Engineer: A tryptophan sits in a helix of our target, a YqcC family protein from Succinimonas, amid greasy side chains and charged loops. The binder is a nanobody, numbered sequentially along its chain.

Target sequence: MSSFKELETILSEMENELKNLGLWDVPEPATEAFKSESPFYLDTMSFNEWLHYVLIRRLRDVIAASGKLPGKVRIFPYAYEYYNEDRSRYMGLLRSIHRLDSFFERTAAAS

Starting nanobody: QVKLQQSGGGLVQPGGSLRLSCAASESDLRLYNAGWYRQAPGNQRELVATIYARGNTNYADSVKGRFTISRDNAKNTVYLQMNNLEPGDTAVYYCNLKFILRAGPENNYWGQGTQVTVSS

Predicted starting complex, target first:
């Protein structure tokens, strides 16, 4: 399976987990929210909004353009703490985020 | 490591135009917010223009209507078109990339700088 095909599979799993939680079909944040310089845009949007409209959207753009994938990113530790009061509900989403971190780690090591 | 190579500066008379280029390698601009900064002698480095990964832009008041930031994702290059240049635009111009995922302290990258001189 190509790296792009594997990445899209992981992103689709994340999308499905967000849909199951009722967190995917939400309004896109206002344009000003995307000007944040804070990690995960935590001052201007919720984490599910960041996953949908920043992370997944941009990575799909890179896949579609056959662009160079980013190096290591660490999303899972933040996600794990973000959902700390209801982790059992979010476990499917958390597993998909862990898969994404692992994918980037492997891709960075192979380059 | 993202590597940035700038070009396009020089000497121009007031009212003239220049186009600055910033070519990125070893990364994909779709994952970055890009900006141009400038530093005149004796001054602090200041933000001139930003183009966000989404494509929207922002400009300092002093350059609105005269400068246009753009990007060409296929060429992995950011541009600053500078029109109707004034002596006050004289500075070293720097391109900057900020990784939109912000996963650590090393998510900012700077070009080497390009001199722009506007003189009569």
């Amino acid at each position: 399976m190509s790296s792009f095909k594997e990445l899209e599979t992981i992103l689709s799993e994340m999308e499905n987990e967000l849909k199951n939680l009722g967190l995917w079909d939400v309004p896109e944040p206002a344009t000003e929210a995307f000007k944040s310089e804070s990690p995960f845009y935590l001052d201007t949007m919720s984490f599910n909004e960041w996953l949908h409209y920043v992370l997944i959207r941009r990575l799909r753009d890179v896949i579609a353009a056959s662009g160079k994938l980013p190096g290591k990113v660490r999303i899972f530790p933040y996600a794990y703490e973000y959902y700390n009061e209801d982790r059992s509900r979010y476990m499917g989403l958390l597993r998909s985020i862990h898969r994404l971190d692992s994918f980037f780690e492997r891709t960075a090591a192979a380059s | 490591q993202v590597k940035l190579q700038q070009s396009g500066g020089g000497l121009v008379q007031p009212g003239g135009s220049l186009r600055l280029s910033c070519a990125a390698s070893e990364s994909d601009l779709r994952l970055y917010n890009a900006g141009w900064y400038r530093q005149a002698p004796g001054n602090q480095r200041e933000l001139v223009a930003t183009i966000y990964a989404r494509g929207n832009t922002n400009y300092a008041d002093s350059v609105k209507g005269r400068f246009t930031i753009s990007r060409d994702n296929a060429k992995n290059t950011v541009y600053l078109q500078m029109n109707n240049l004034e002596p006050g635009d004289t500075a070293v111009y720097y391109c900057n990339l900020k990784f939109i995922l912000r996963a650590g302290p090393e998510n900012n990258y700077w070009g080497q700088g390009t001199q722009v001189t506007v003189s009569s």

Analyst: That is the target's Trp50, which the nanobody's Leu101 touches. Every structure here is modelled, and every effect on binding comes from a computed interface score rather than an experiment.

Engineer: What does Asn56 to Ser, in the nanobody's CDR2, do?

Analyst: The mutant is inferior by the score. Asn56 rests against the target's Thr31, which serine may be too short to reach, but the mutant's placement is uncertain.

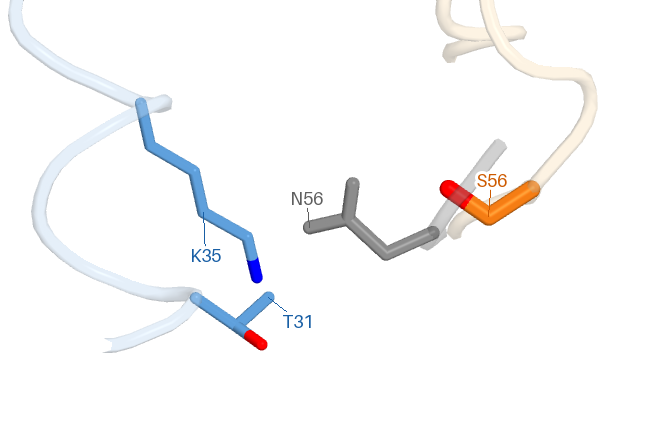
Asn56 to Ser near the target's Thr31 and Lys35, with the old side chain gray, the new one orange and target residues blue. Dashes in these pictures mark polar contacts in a single prediction; the text follows the consensus of the predictions, so the two can differ.

Engineer: And Asp28 to Glu in CDR1, with Tyr52 to Asn in CDR2?

Analyst: Together they are predicted to weaken binding greatly. Asp28 hydrogen-bonds to the target's Lys68 backbone, and Tyr52 leans on its Lys35. The mutant has no reliable model, and neither substitution can be singled out.

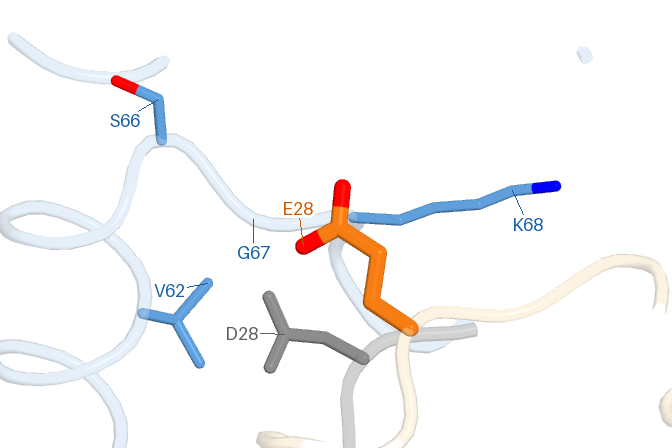
Asp28 to Glu beside the target's Val62, Ser66, Gly67 and Lys68.

Engineer: What about Asp28 to Asn alone?

Analyst: It is far inferior by the score. Asparagine keeps the size but drops the charge, so the hydrogen bond to the target's Lys68 may favor a carboxylate. With the docking uncertain, that remains an inference.

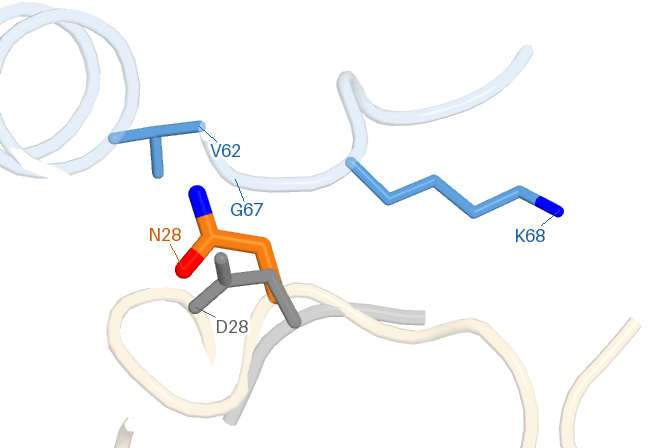
Asp28 to Asn, overlaid on the parent's pose, near the target's Val62, Gly67 and Lys68.

Engineer: How does Leu31 to Glu, in CDR1, fare?

Analyst: Predicted binding weakens sharply. Leucine nestles among the target's Arg58, Val62 and Pro70. No dependable arrangement emerges for glutamate, whose charge probably suits this largely nonpolar patch poorly despite the arginine.

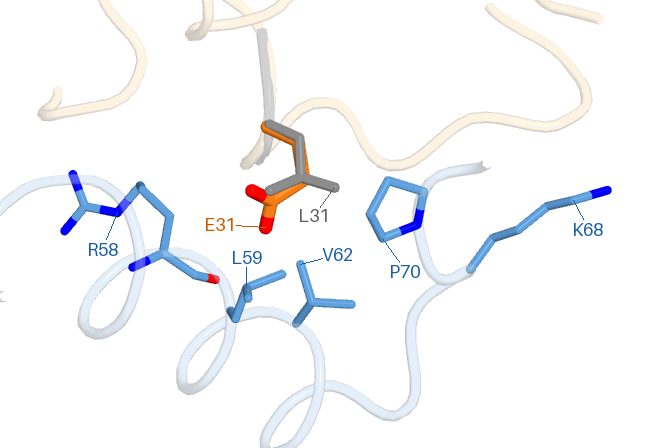
Leu31 to Glu, overlaid on the parent's pose, among the target's Arg58, Leu59, Val62, Lys68 and Pro70.

Engineer: Take Arg54 to Gly in CDR2, with Ile100 to Phe in CDR3.

Analyst: The pair is inferior by the score. Arg54 forms a salt bridge with the target's Glu28 and touches Phe34, while Ile100 meets its Val54 and Arg58. Glycine removes a side chain and phenylalanine may crowd the helix, but the uncertain model cannot separate these effects.

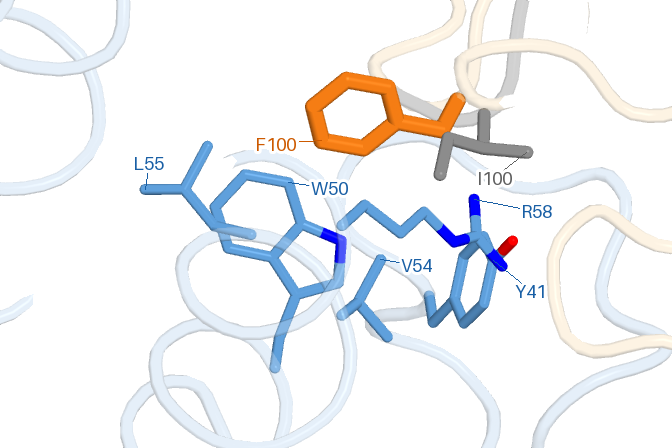
Ile100 to Phe near the target's Tyr41, Trp50, Val54, Leu55 and Arg58.

Engineer: What happens with Ser27 to Glu, in CDR1?

Analyst: It is predicted to strengthen binding greatly, and this mutant becomes the parent sequence. Serine grazes the target's Lys68 and glutamate only brushes Pro70, so the benefit may be indirect. The nanobody's Asp28 gains the target's Val62, Leu31 gains Leu59, and Asn33 hydrogen-bonds to the Ser36 backbone, although Ile100 leaves Arg58.

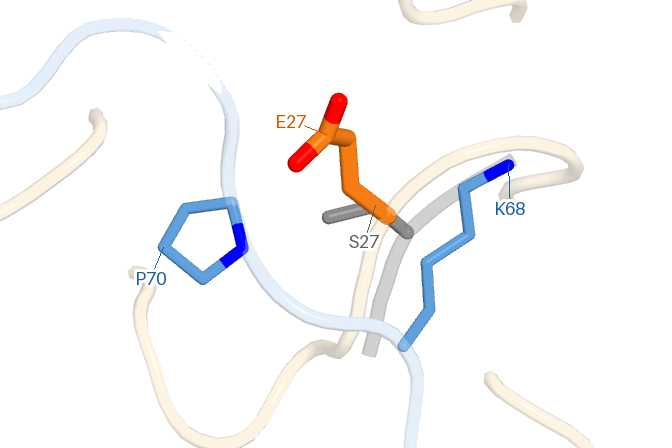
Ser27 to Glu near the target's Lys68 and Pro70.

Engineer: And Tyr52 to Gln, in CDR2?

Analyst: That mutant is far inferior by the score. Tyrosine lies against the target's Lys35, whereas glutamine touches Phe34, and the nanobody's Asn33 and Ala53 lose hydrogen bonds to the target. A broad ring probably supports the lysine's long carbon chain better than a flexible amide does.

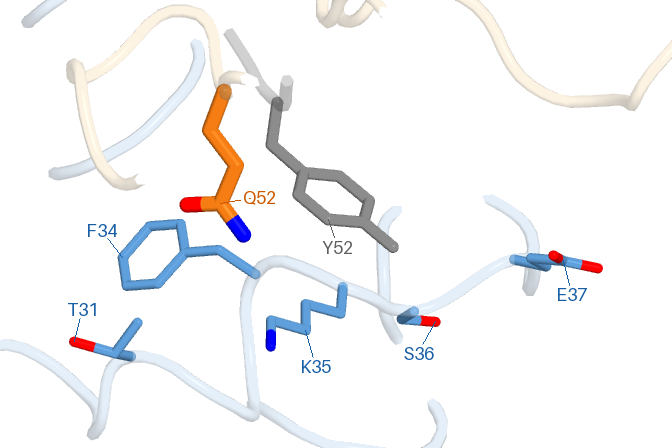
Tyr52 to Gln near the target's Thr31, Phe34, Lys35, Ser36 and Glu37.

Engineer: Consider Asn33 to Val in CDR1, with Lys98 to Arg in CDR3.

Analyst: A large weakening of binding is predicted. Valine cannot make asparagine's hydrogen bond to the target's Ser36 backbone and scarcely reaches Tyr41. Arginine keeps the salt bridge to the target's Glu37 and bonds to Ser36 itself, but several CDR2 hydrogen bonds disappear. This mutant alone cannot apportion the loss.

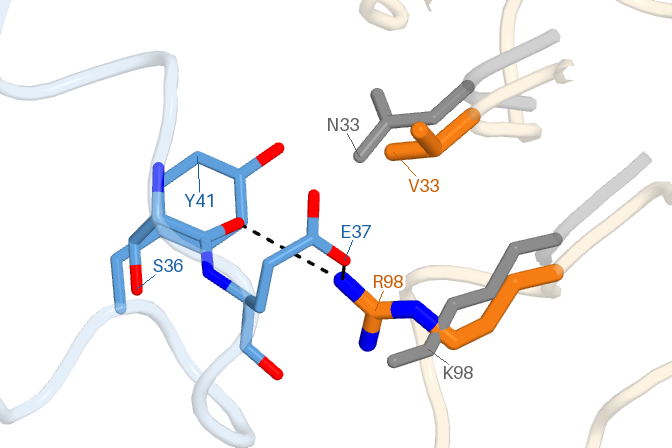
Lys98 to Arg and Asn33 to Val near the target's Ser36, Glu37 and Tyr41.

Engineer: What about Arg54 to Glu, in CDR2?

Analyst: It is superior by the score and becomes the parent sequence. Contact with the target's Phe34 survives and the nanobody's Ile100 regains Arg58, but the salt bridge to Glu28 and hydrogen bonds to Thr31 go. Negative charge may suit the target's nearby Lys35 and Arg58, though no new salt bridge appears.

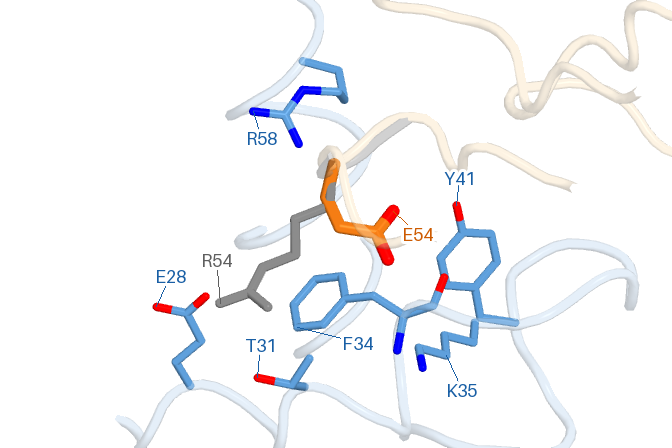
Arg54 to Glu amid the target's Glu28, Thr31, Phe34, Lys35, Tyr41 and Arg58.

Engineer: And Thr57 to Ile in CDR2, with Ala103 to Trp in CDR3?

Analyst: They are about level by the score, so neither is kept. Either residue at 57 only skims the target's Lys35. Tryptophan extends alanine's contacts with the target's Pro39 and Phe40 to Ser38 and Trp50. However, the nanobody's Asn33 loses its hydrogen bond and Leu101 loses the target's Leu59, perhaps cancelling the gain.

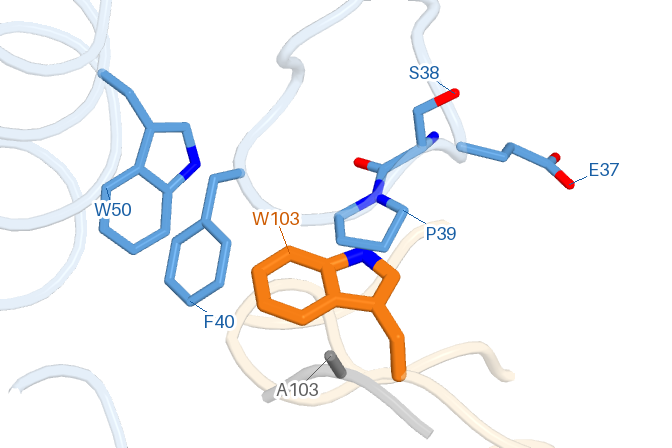
Ala103 to Trp near the target's Glu37, Ser38, Pro39, Phe40 and Trp50.

Engineer: What does Glu54 to Ile do in CDR2?

Analyst: It is predicted to weaken binding greatly. Both side chains touch the target's Phe34, while the nanobody's Asn56 regains its bond to Thr31 and Ile100 loses Arg58. Since glutamate outscores both arginine and isoleucine, its negative charge plausibly matters more than a greasy surface.

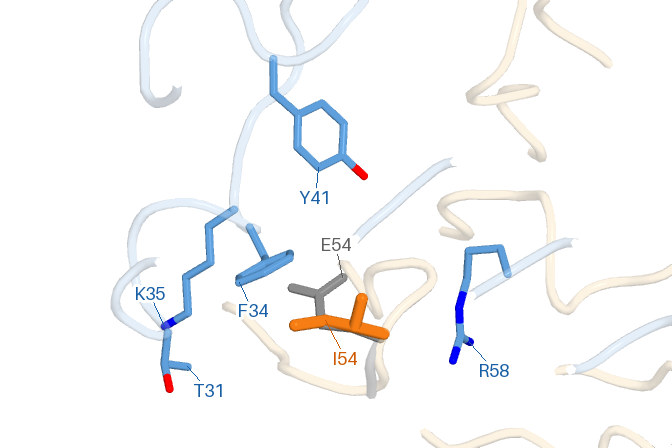
Glu54 to Ile near the target's Thr31, Phe34, Lys35, Tyr41 and Arg58.

Engineer: How about Leu31 to Ser, in CDR1?

Analyst: The mutant is inferior by the score. Leucine spans the target's Arg58, Leu59, Val62 and Pro70, while serine reaches only Pro70. The loop's contacts shift, and the nanobody's Asp28 and Asn33 lose their hydrogen bonds. Together with the glutamate result, this suggests a need for nonpolar bulk.

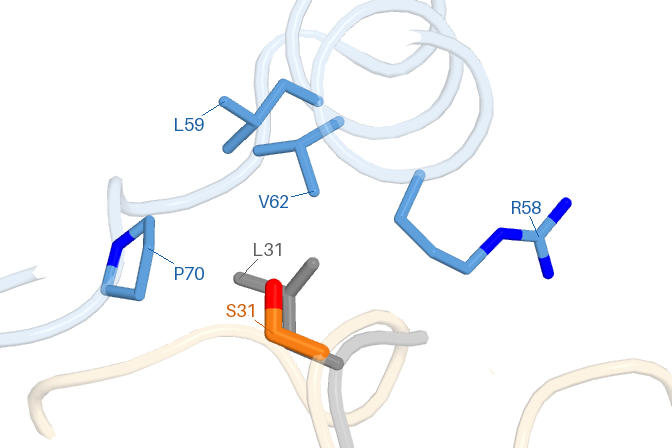
Leu31 to Ser beside the target's Arg58, Leu59, Val62 and Pro70.

Engineer: And Lys98 to Arg by itself, in CDR3?

Analyst: Predicted binding is essentially unchanged, so lysine stays. Arginine gives up a hydrogen bond to the target's Glu37 backbone but preserves the salt bridge. That points to Asn33 to Val as the likelier cause of the earlier pair's loss, although the parent sequence has since changed.

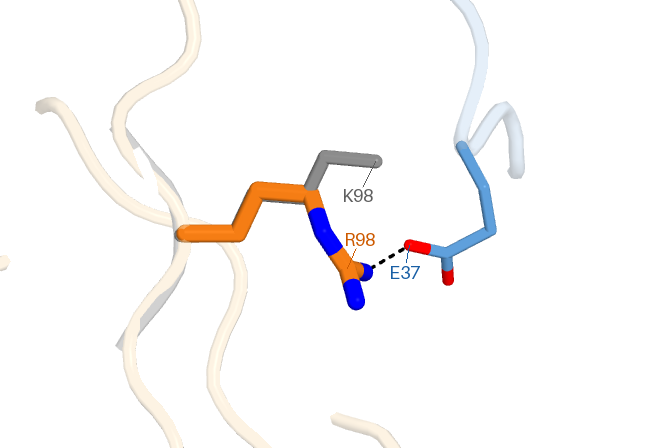
Lys98 to Arg beside the target's Glu37.

Engineer: Take Asp28 to Ser in CDR1, with Thr57 to Pro in CDR2.

Analyst: The combination is predicted to weaken binding. Serine still touches the target's Val62 but bonds to Lys68 through its backbone instead of a carboxylate. Proline, like threonine, hardly meets the target's Lys35, and the neighboring Asn56 loses that contact. Either the missing charge or a stiffened CDR2 could be responsible.

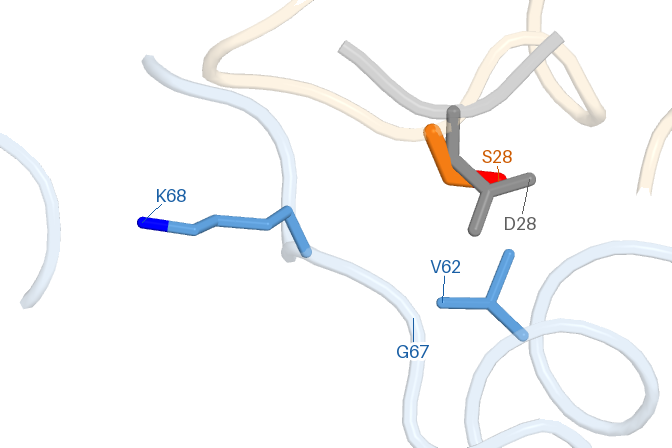
Asp28 to Ser near the target's Val62, Gly67 and Lys68.

Engineer: What about Arg102 to Tyr, in CDR3?

Analyst: It roughly ties by the score and is not kept. Arginine hydrogen-bonds to the target's Lys72 backbone. Tyrosine instead lies against Pro39 and Phe40 and makes a backbone bond with Arg74, while the nanobody's Ala103 trades Pro39 for Lys72. This looks like an even exchange.

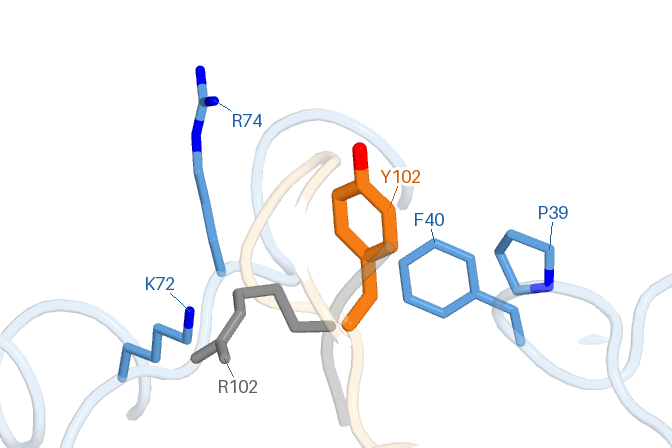
Arg102 to Tyr near the target's Pro39, Phe40, Lys72 and Arg74.

Engineer: And Glu27 to Ser in CDR1, with Asn56 to Ser in CDR2?

Analyst: This mutant is superior by the score and becomes the parent sequence. Position 27 still grazes the target's Lys68, and position 56 still rests on Lys35, so the contacts do not explain the gain. Each serine was disfavored in the starting background, which suggests that context matters, perhaps through the nanobody's Glu54.

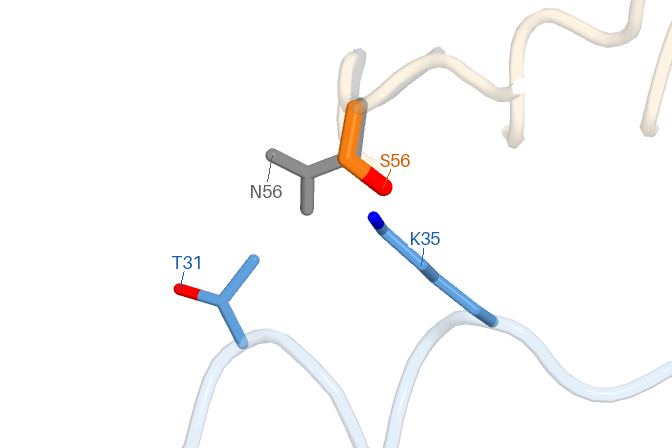
Asn56 to Ser near the target's Thr31 and Lys35.

Engineer: How does Thr57 to Tyr, in CDR2, fare?

Analyst: No real change in binding is predicted, and threonine stays. Both residues hydrogen-bond to the target's Lys35 through their own backbone, so the side chain probably contributes little.

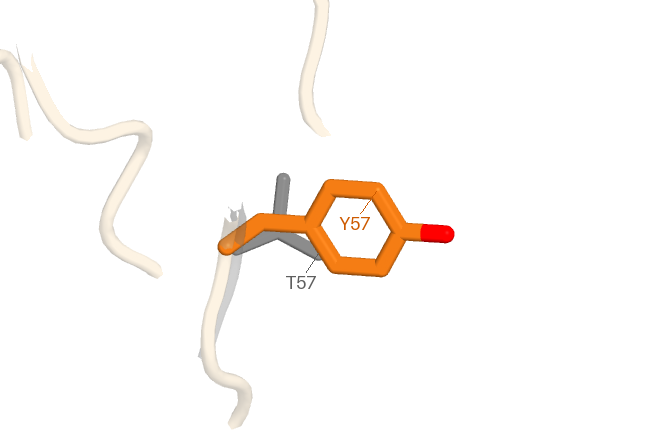
Thr57 to Tyr, with no target residue near enough to be drawn.

Engineer: Which design comes out best overall?

Analyst: The one carrying Arg54 to Glu and Asn56 to Ser, with position 27 back at serine. It is far superior to the start by the score, and its interface is modelled with confidence.

Final nanobody: QVKLQQSGGGLVQPGGSLRLSCAASESDLRLYNAGWYRQAPGNQRELVATIYAEGSTNYADSVKGRFTISRDNAKNTVYLQMNNLEPGDTAVYYCNLKFILRAGPENNYWGQGTQVTVSS

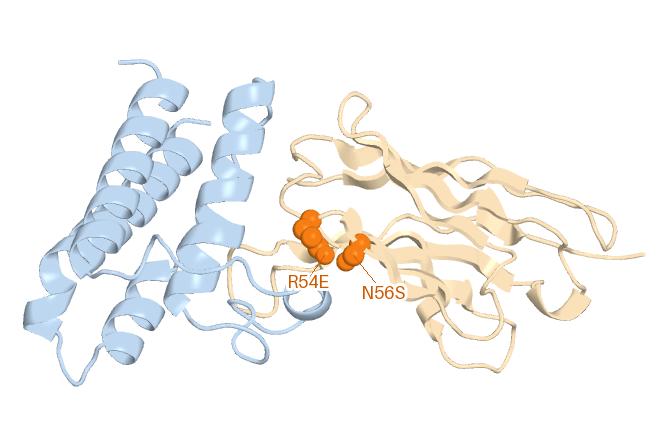
The final complex, with the target pale blue, the nanobody pale orange and side chains that differ from the start as orange spheres.

Engineer: So what does this target want from a binder?

Analyst: The predictions favor nonpolar bulk at nanobody position 31, against the target's Leu59, Val62 and Pro70. Phe99 and Leu101 extend that greasy surface to the target's Val73, Trp50 and Leu55, though neither is varied here. Around it, they favor aspartate at 28, tyrosine at 52 against the target's Lys35, glutamate at 54 beside Phe34, lysine or arginine at 98 facing Glu37, and probably asparagine at 33 for the Ser36 backbone.

Positions 27 and 56 depend on context, while 57, 102 and 103 accept aromatic rings in the mutants tried, without evident gain. The predictions argue against polar residues at 31, asparagine at 28, glutamine at 52 and isoleucine at 54.